# Side-chain replacements in a nanobody against yippee-like protein At4g27745

The target, protein yippee-like At4g27745: MAQAIGPRLYSCCNCRNHVGLHDDIISKAFQGRTGRAFLFSHAMNIVVGPKEDRNLLTGLHTVADISCVDCNEPLGWKYERAYETSQKYKEGKFIFEKAKIVKEDW

The starting nanobody (VHH): EVQLVESGGGLVQPGGSLTLSCAASGFTFSSYSFAWYRQAPGKKRELVAAIWSNGYTEYMDSVKGRFTISRDNAKNSVYLQMNSLRAEDTAVYYCARARNRYSEIDSWGQGTLVTVSS

The site centers on the target stretch from Arg54 to Gly59, which offers backbone hydrogen bonds and the hydrophobic side chains of Leu56 and Leu57. The binder's CDR3 runs along it and reaches target Val63, Asp65 and Trp77, near the Gln31 to Arg33 loop. CDR1, CDR2 and framework residues gather around target Leu57 and Thr58.

All structures and binding effects here come from a predictive model, and none is measured. Numbering is sequential along each chain, not by an antibody scheme. Each design makes replacements in the parent, meaning the best binder so far, and is compared with it.

## 1. Asn100Gly

Asn100Gly, in CDR3, is computed to be favorable and becomes the parent. The asparagine only grazes target Gln31, Gly32 and Arg33, and glycine stays marginally in touch with Gly32 and Arg33. No new contact explains the gain, though glycine may let the loop bend more comfortably.

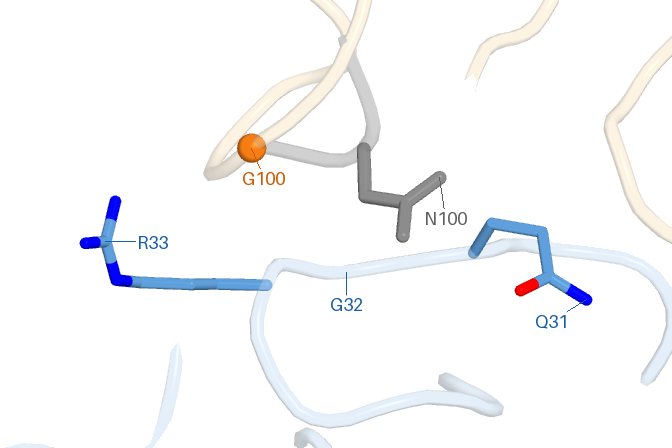
Asn100Gly beside target Gln31, Gly32 and Arg33, with the old side chain gray, the new residue orange and target residues blue. Here and below, any dashes link polar atoms that lie close in one sampled model; a bond that most other predictions lack is treated as absent in the text.

## 2. Ala98Gly + Gly100Ser

Ala98Gly + Gly100Ser scores below the parent. Without its methyl group, CDR3 position 98 hardly reaches target Leu57, and binder Ala50 and Trp52 lose their packing on that leucine too. Ser100 meanwhile settles against target Arg33. Either replacement could be responsible.

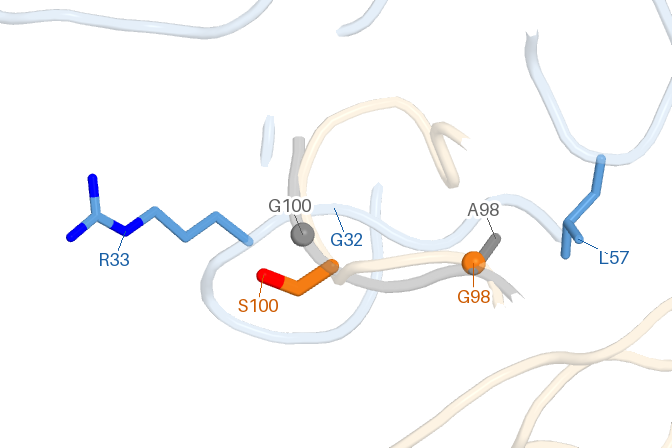
Ala98Gly + Gly100Ser with target Gly32, Arg33 and Leu57.

## 3. Ile105Ser

With Ile105Ser, predicted binding is much weaker. This CDR3 isoleucine packs against target Leu56 and Leu57 while its backbone hydrogen-bonds to that of target Asn55. Serine keeps only glancing contact, suggesting that the hydrophobic side chain helps hold the backbone pairing in place.

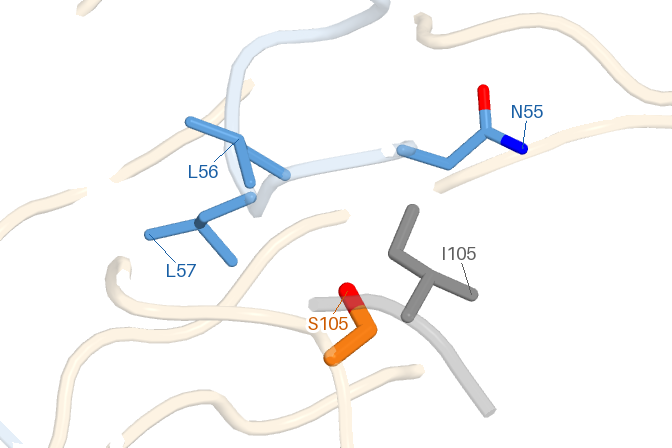
Ile105Ser with target Asn55, Leu56 and Leu57.

## 4. Asn54Ser + Ile105Tyr

Asn54Ser + Ile105Tyr scores far below the parent. CDR2 position 54 is peripheral with either residue. Tyr105 keeps the backbone bond but lies against target Asn55 instead of the leucines, and binder Ser103 gains a hydrogen bond to the target Gln31 backbone. Lost leucine packing is a plausible cause, although the replacements are not separated.

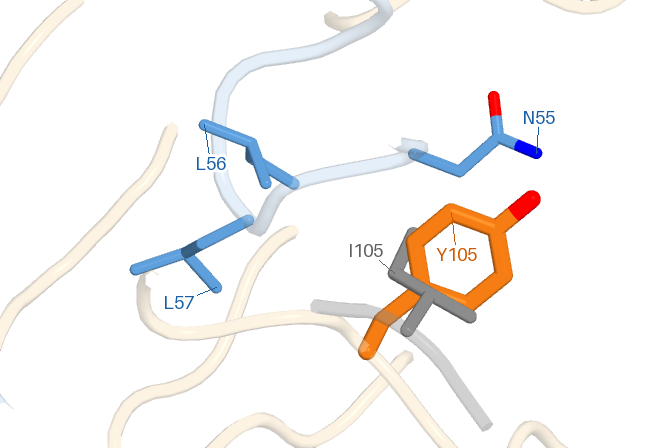
Ile105Tyr with target Asn55, Leu56 and Leu57.

## 5. Ser33Ile

Ser33Ile, in CDR1, is predicted to diminish binding sharply. Serine just brushes target Leu57, whereas isoleucine packs against it. That added contact does not explain the loss; perhaps a branched side chain crowds an already well-surrounded leucine.

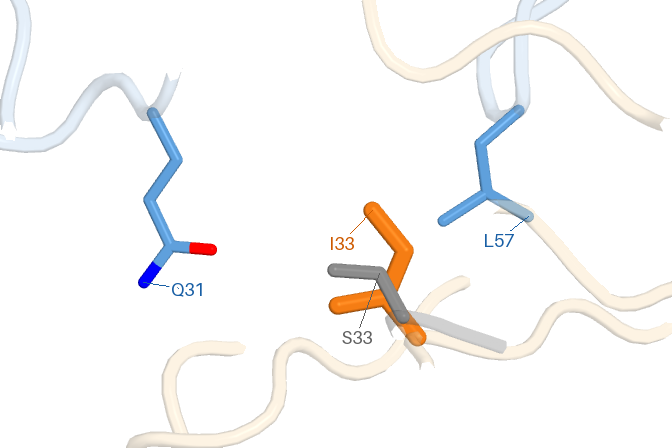
Ser33Ile with target Gln31 and Leu57.

## 6. Trp52Phe

Trp52Phe, in CDR2, scores about level with the parent and is not kept. Phenylalanine covers target Leu57 and Thr58 as tryptophan does, so a smaller ring seems sufficient. Elsewhere, binder Arg101 comes close to the similarly charged target Arg33.

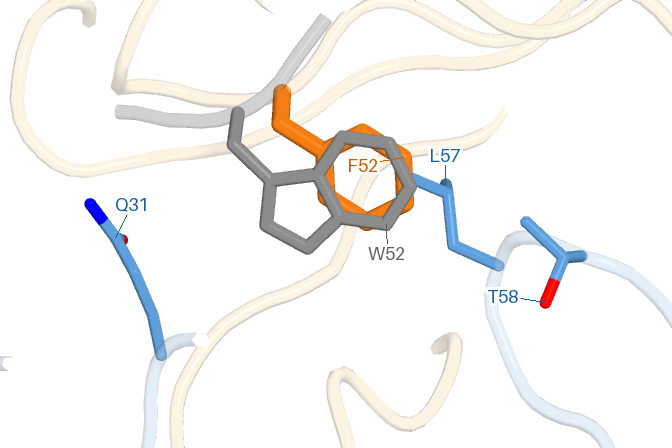
Trp52Phe with target Gln31, Leu57 and Thr58.

## 7. Trp52Tyr

Trp52Tyr leaves predicted binding essentially unchanged, so tryptophan stays. Tyrosine retains packing on target Leu57 but not Thr58, while binder Asn54 gains a hydrogen bond to the target Ala29 backbone. These changes may offset each other.

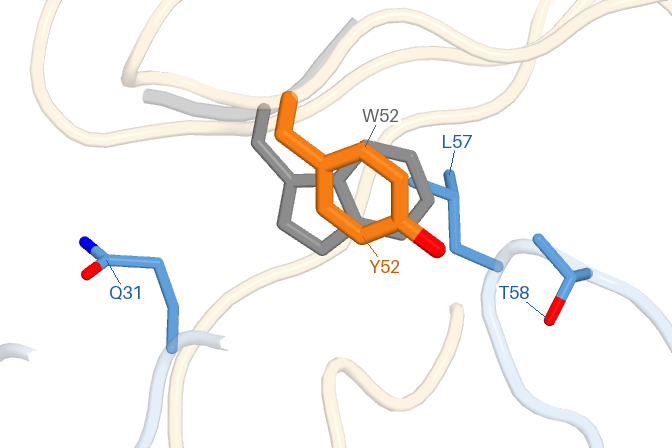
Trp52Tyr with target Gln31, Leu57 and Thr58.

## 8. Gly100Arg

Gly100Arg is computed to be roughly neutral, and glycine remains. Arginine merely skims target Gln31, Gly32, Arg33 and Gly35. Since such a long residue matches glycine, neither small size nor flexibility alone accounts for design 1.

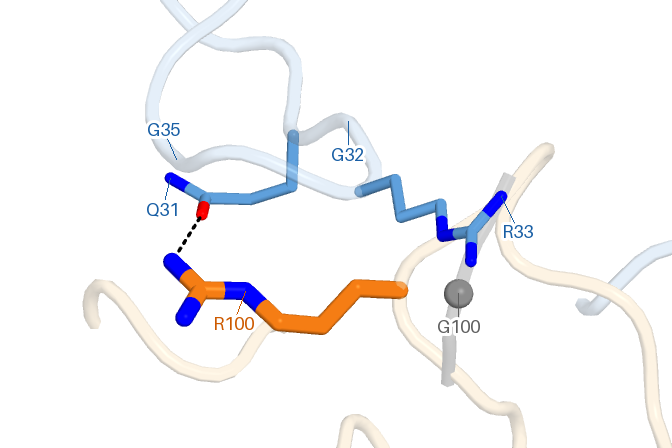
Gly100Arg with target Gln31, Gly32, Arg33 and Gly35.

## 9. Ser103Asp

Ser103Asp, in CDR3, scores about the same as the parent and is not adopted. The main-chain hydrogen bond between position 103 and target Leu57 survives, as it needs no side-chain atom. Binder Tyr37 loses its bond to that leucine's backbone without evident cost.

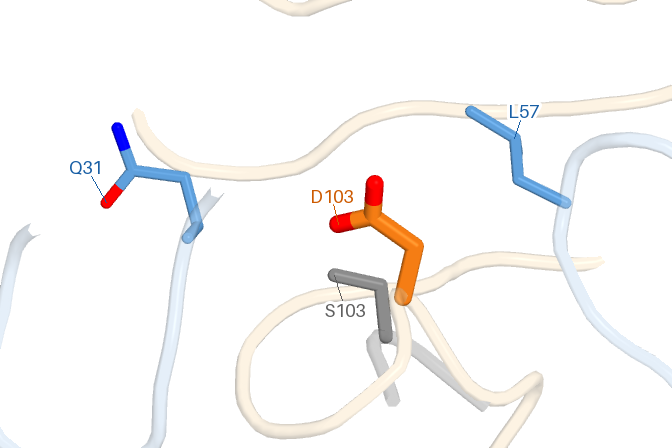
Ser103Asp with target Gln31 and Leu57.

## 10. Tyr56Arg + Ser103Asn

Tyr56Arg + Ser103Asn is predicted to boost binding, and both join Gly100 in the parent. CDR2 position 56 has no stable target contact before or after. Asn103 keeps the backbone bond to target Leu57 and adds packing against it.

The surroundings also adjust. Binder Tyr37 and Ile105 now rest against target Asn55, and binder Leu47 against target Gly59. Target Leu57 loses its packing with binder Ala35 and Ile105 and its bond to Tyr37. Asn103 is the more direct participant, but the gain belongs to the pair.

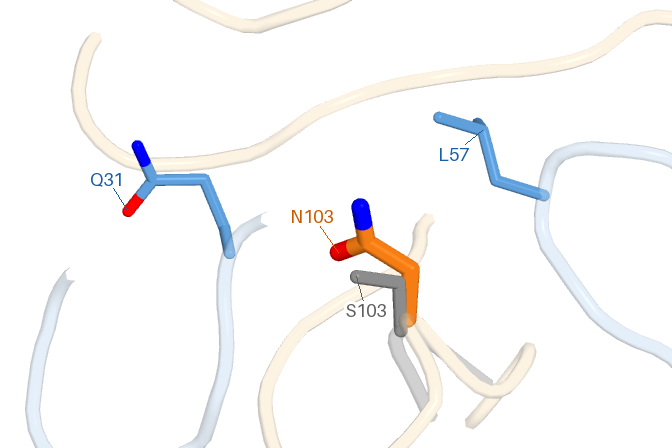
Ser103Asn with target Gln31 and Leu57.

## 11. Asn103Asp + Ile105His

Asn103Asp + Ile105His is far less likely to bind, by the model. The parent residues pair with the target backbone and pack along Asn55 to Leu57, but the variant cannot be placed reliably, so its contacts are unknown. The earlier tolerance of Asp103 casts suspicion on the polar histidine, without isolating it.

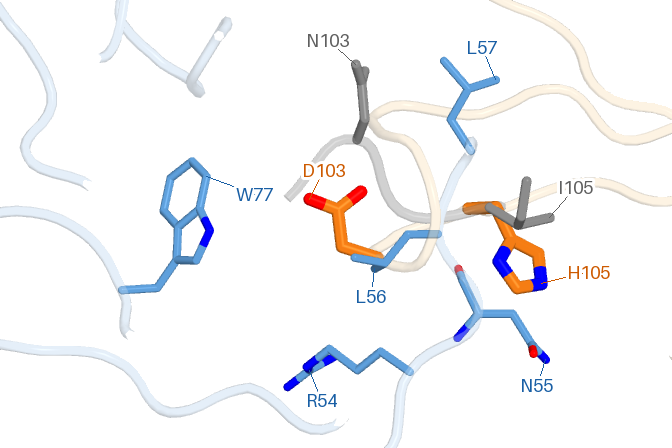
Asn103Asp + Ile105His overlaid on the parent's pose, with target Arg54 to Leu57 and Trp77.

## 12. Ala50Phe + Glu104Asn

Ala50Phe + Glu104Asn is computed to be strongly unfavorable. In the parent, Ala50 of CDR2 touches target Leu57, while Glu104 of CDR3 lies against target Arg54 and Leu56 and forms a salt bridge with the arginine. The variant yields no trustworthy pose. Added bulk, lost charge or both could be at fault.

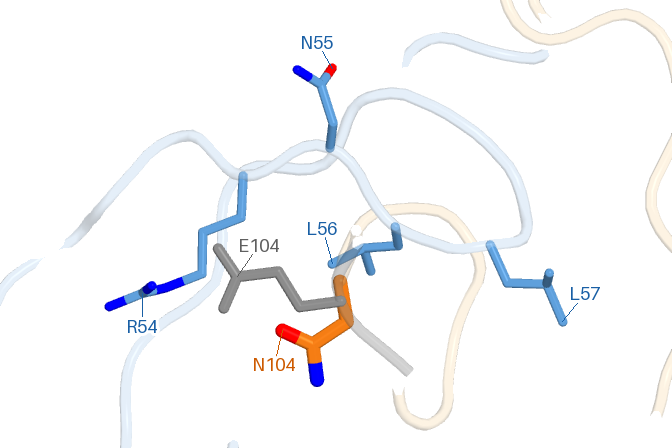
Glu104Asn overlaid on the parent's pose, with target Arg54 to Leu57.

## 13. Arg101Lys

With Arg101Lys, in CDR3, predicted binding is stronger, and this becomes the parent. Both residues form a salt bridge with target Asp65 and lie against target Arg33 despite the like charge. Lysine adds packing on target Trp77 and avoids arginine's close approach to target Arg54, so better fit and less repulsion may both contribute.

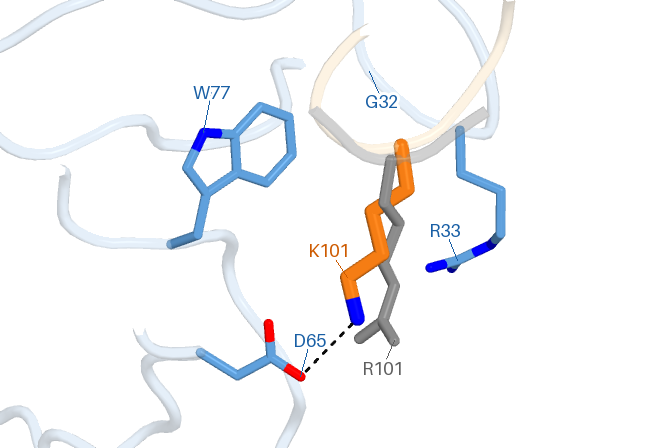
Arg101Lys with target Arg33, Asp65 and Trp77.

## 14. Trp52Phe

Trp52Phe, now on the Lys101 parent, makes no appreciable difference to predicted binding and is not carried forward. Either ring covers target Leu57 and Thr58, consistent with a position that accepts different aromatic surfaces.

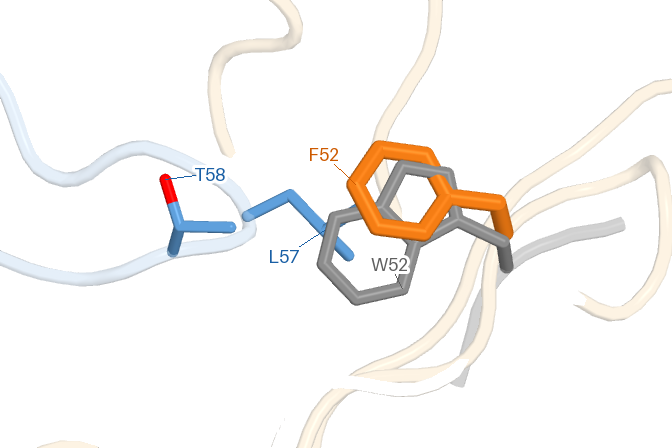
Trp52Phe with target Leu57 and Thr58.

## 15. Ala50Phe

Ala50Phe alone scores far below the parent. Phenylalanine still contacts target Leu57, but the binder shifts. Its Ser33 loses packing on Leu57, and its Tyr37 leaves target Asn55 and trades a backbone bond at target Leu56 for one at Leu57. A new salt bridge from binder Lys44 to target Glu84 and packing of binder Trp52 on target Gln31 do not compensate. The ring probably lacks room in the original pose.

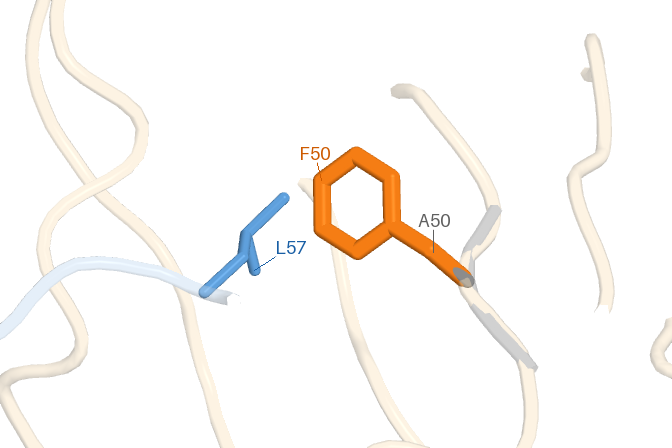
Ala50Phe with target Leu57, the parent binder overlaid on the new pose.

## 16. Gly100Ser

Gly100Ser is predicted to diminish binding greatly. Where glycine hardly meets the target loop, serine packs on target Arg33 and hydrogen-bonds to its backbone. However, binder Lys101 comes off target Trp77, and binder Arg99 approaches the positive target Arg54. Engaging Arg33 from here may pull CDR3 out of a better arrangement.

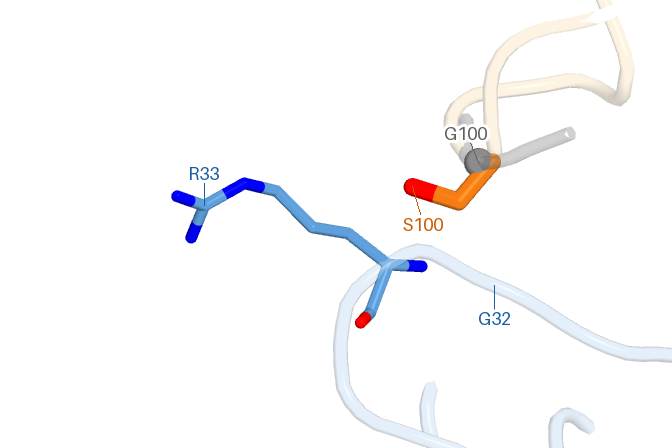
Gly100Ser with target Gly32 and Arg33.

## 17. Tyr102Leu

With Tyr102Leu, predicted binding is far weaker. This CDR3 tyrosine spans target Arg54, Leu56, Val63 and Trp77 and hydrogen-bonds to target Asp65. Leucine retains only Trp77, presumably because it lacks the reach and the hydroxyl. Binder Lys101 moves away from the like charge of target Arg33, which brings no rescue.

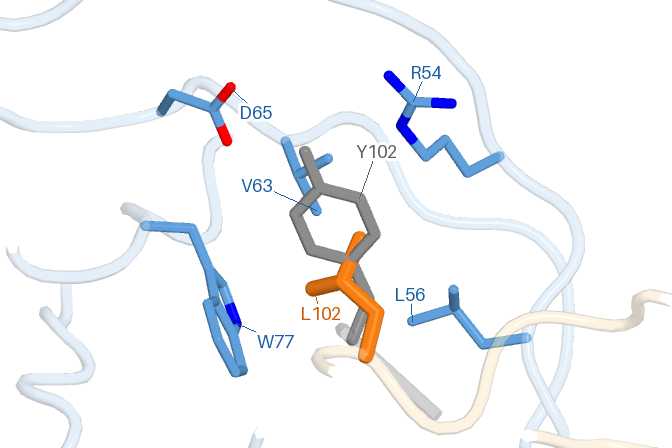
Tyr102Leu with target Arg54, Leu56, Val63, Asp65 and Trp77.

## 18. Lys101Tyr

Lys101Tyr is computed to be highly unfavorable. Tyrosine preserves packing on target Arg33 and Trp77 and bonds to the target Gly76 backbone, but gives up the salt bridge to target Asp65. That charge pair, shared by lysine and arginine, appears to outweigh repulsion from Arg33.

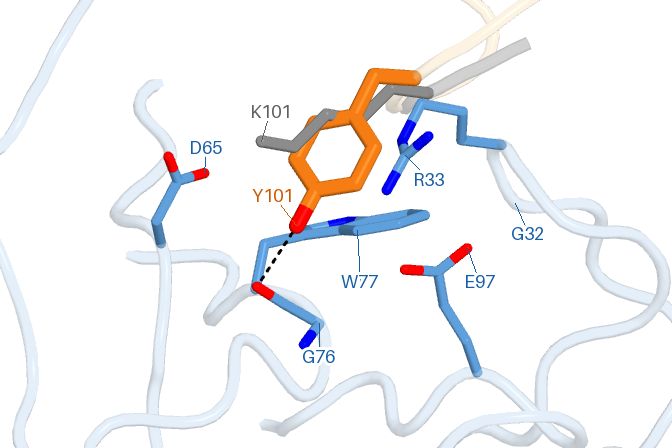
Lys101Tyr with target Arg33, Asp65, Gly76 and Trp77.

## 19. Ala50Lys

Ala50Lys makes the nanobody much less likely to bind, by the model. Lysine reaches target Thr58 as well as Leu57, but binder Tyr37 and Leu47 lose their packing on target Asn55 and Glu84, respectively. As with phenylalanine, extra bulk seems to disturb the framework contacts.

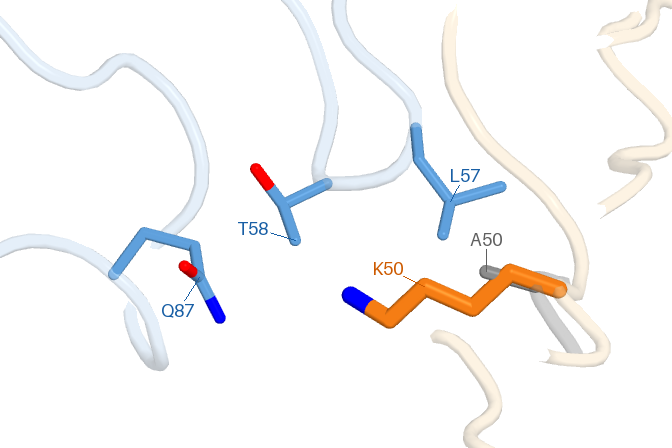
Ala50Lys with target Leu57, Thr58 and Gln87.

## What this target wants from a binder

The best overall is design 13, which carries Tyr56Arg + Asn100Gly + Arg101Lys + Ser103Asn. It scores far above the start and has a confidently predicted interface.

Its sequence: EVQLVESGGGLVQPGGSLTLSCAASGFTFSSYSFAWYRQAPGKKRELVAAIWSNGRTEYMDSVKGRFTISRDNAKNSVYLQMNSLRAEDTAVYYCARARGKYNEIDSWGQGTLVTVSS

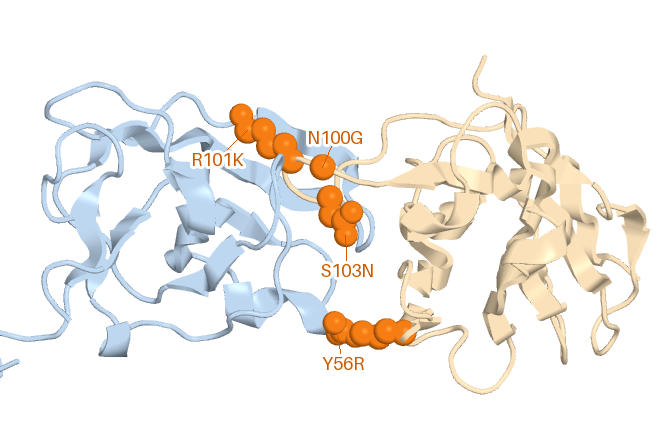
The final complex, with the target pale blue, the binder pale orange and side chains that differ from the start as orange spheres.

The predictions favor a CDR3 that pairs its backbone with target Asn55 and Leu57 through positions 105 and 103. They prefer hydrophobic isoleucine at 105, against target Leu56, and tyrosine's ring and hydroxyl at 102. At 101 they favor a positive charge for target Asp65, with lysine ahead of arginine. Binder Glu104, facing target Arg54, looks worth keeping, as do Asn103 and Arg56, although their evidence comes from paired replacements.

Around target Leu57, the model favors small binder residues at 33 and 50, possibly alanine at 98, and accepts tryptophan, phenylalanine or tyrosine at 52. Framework Tyr37, Leu47 and Trp108 complete the packing. Position 100 does best as glycine, matched by arginine on an earlier parent.

The predictions argue against bulk at 33 or 50, serine at 100 or 105, tyrosine at 101 and leucine at 102. An extra contact is no guarantee of improvement here, particularly when neighboring residues lose theirs.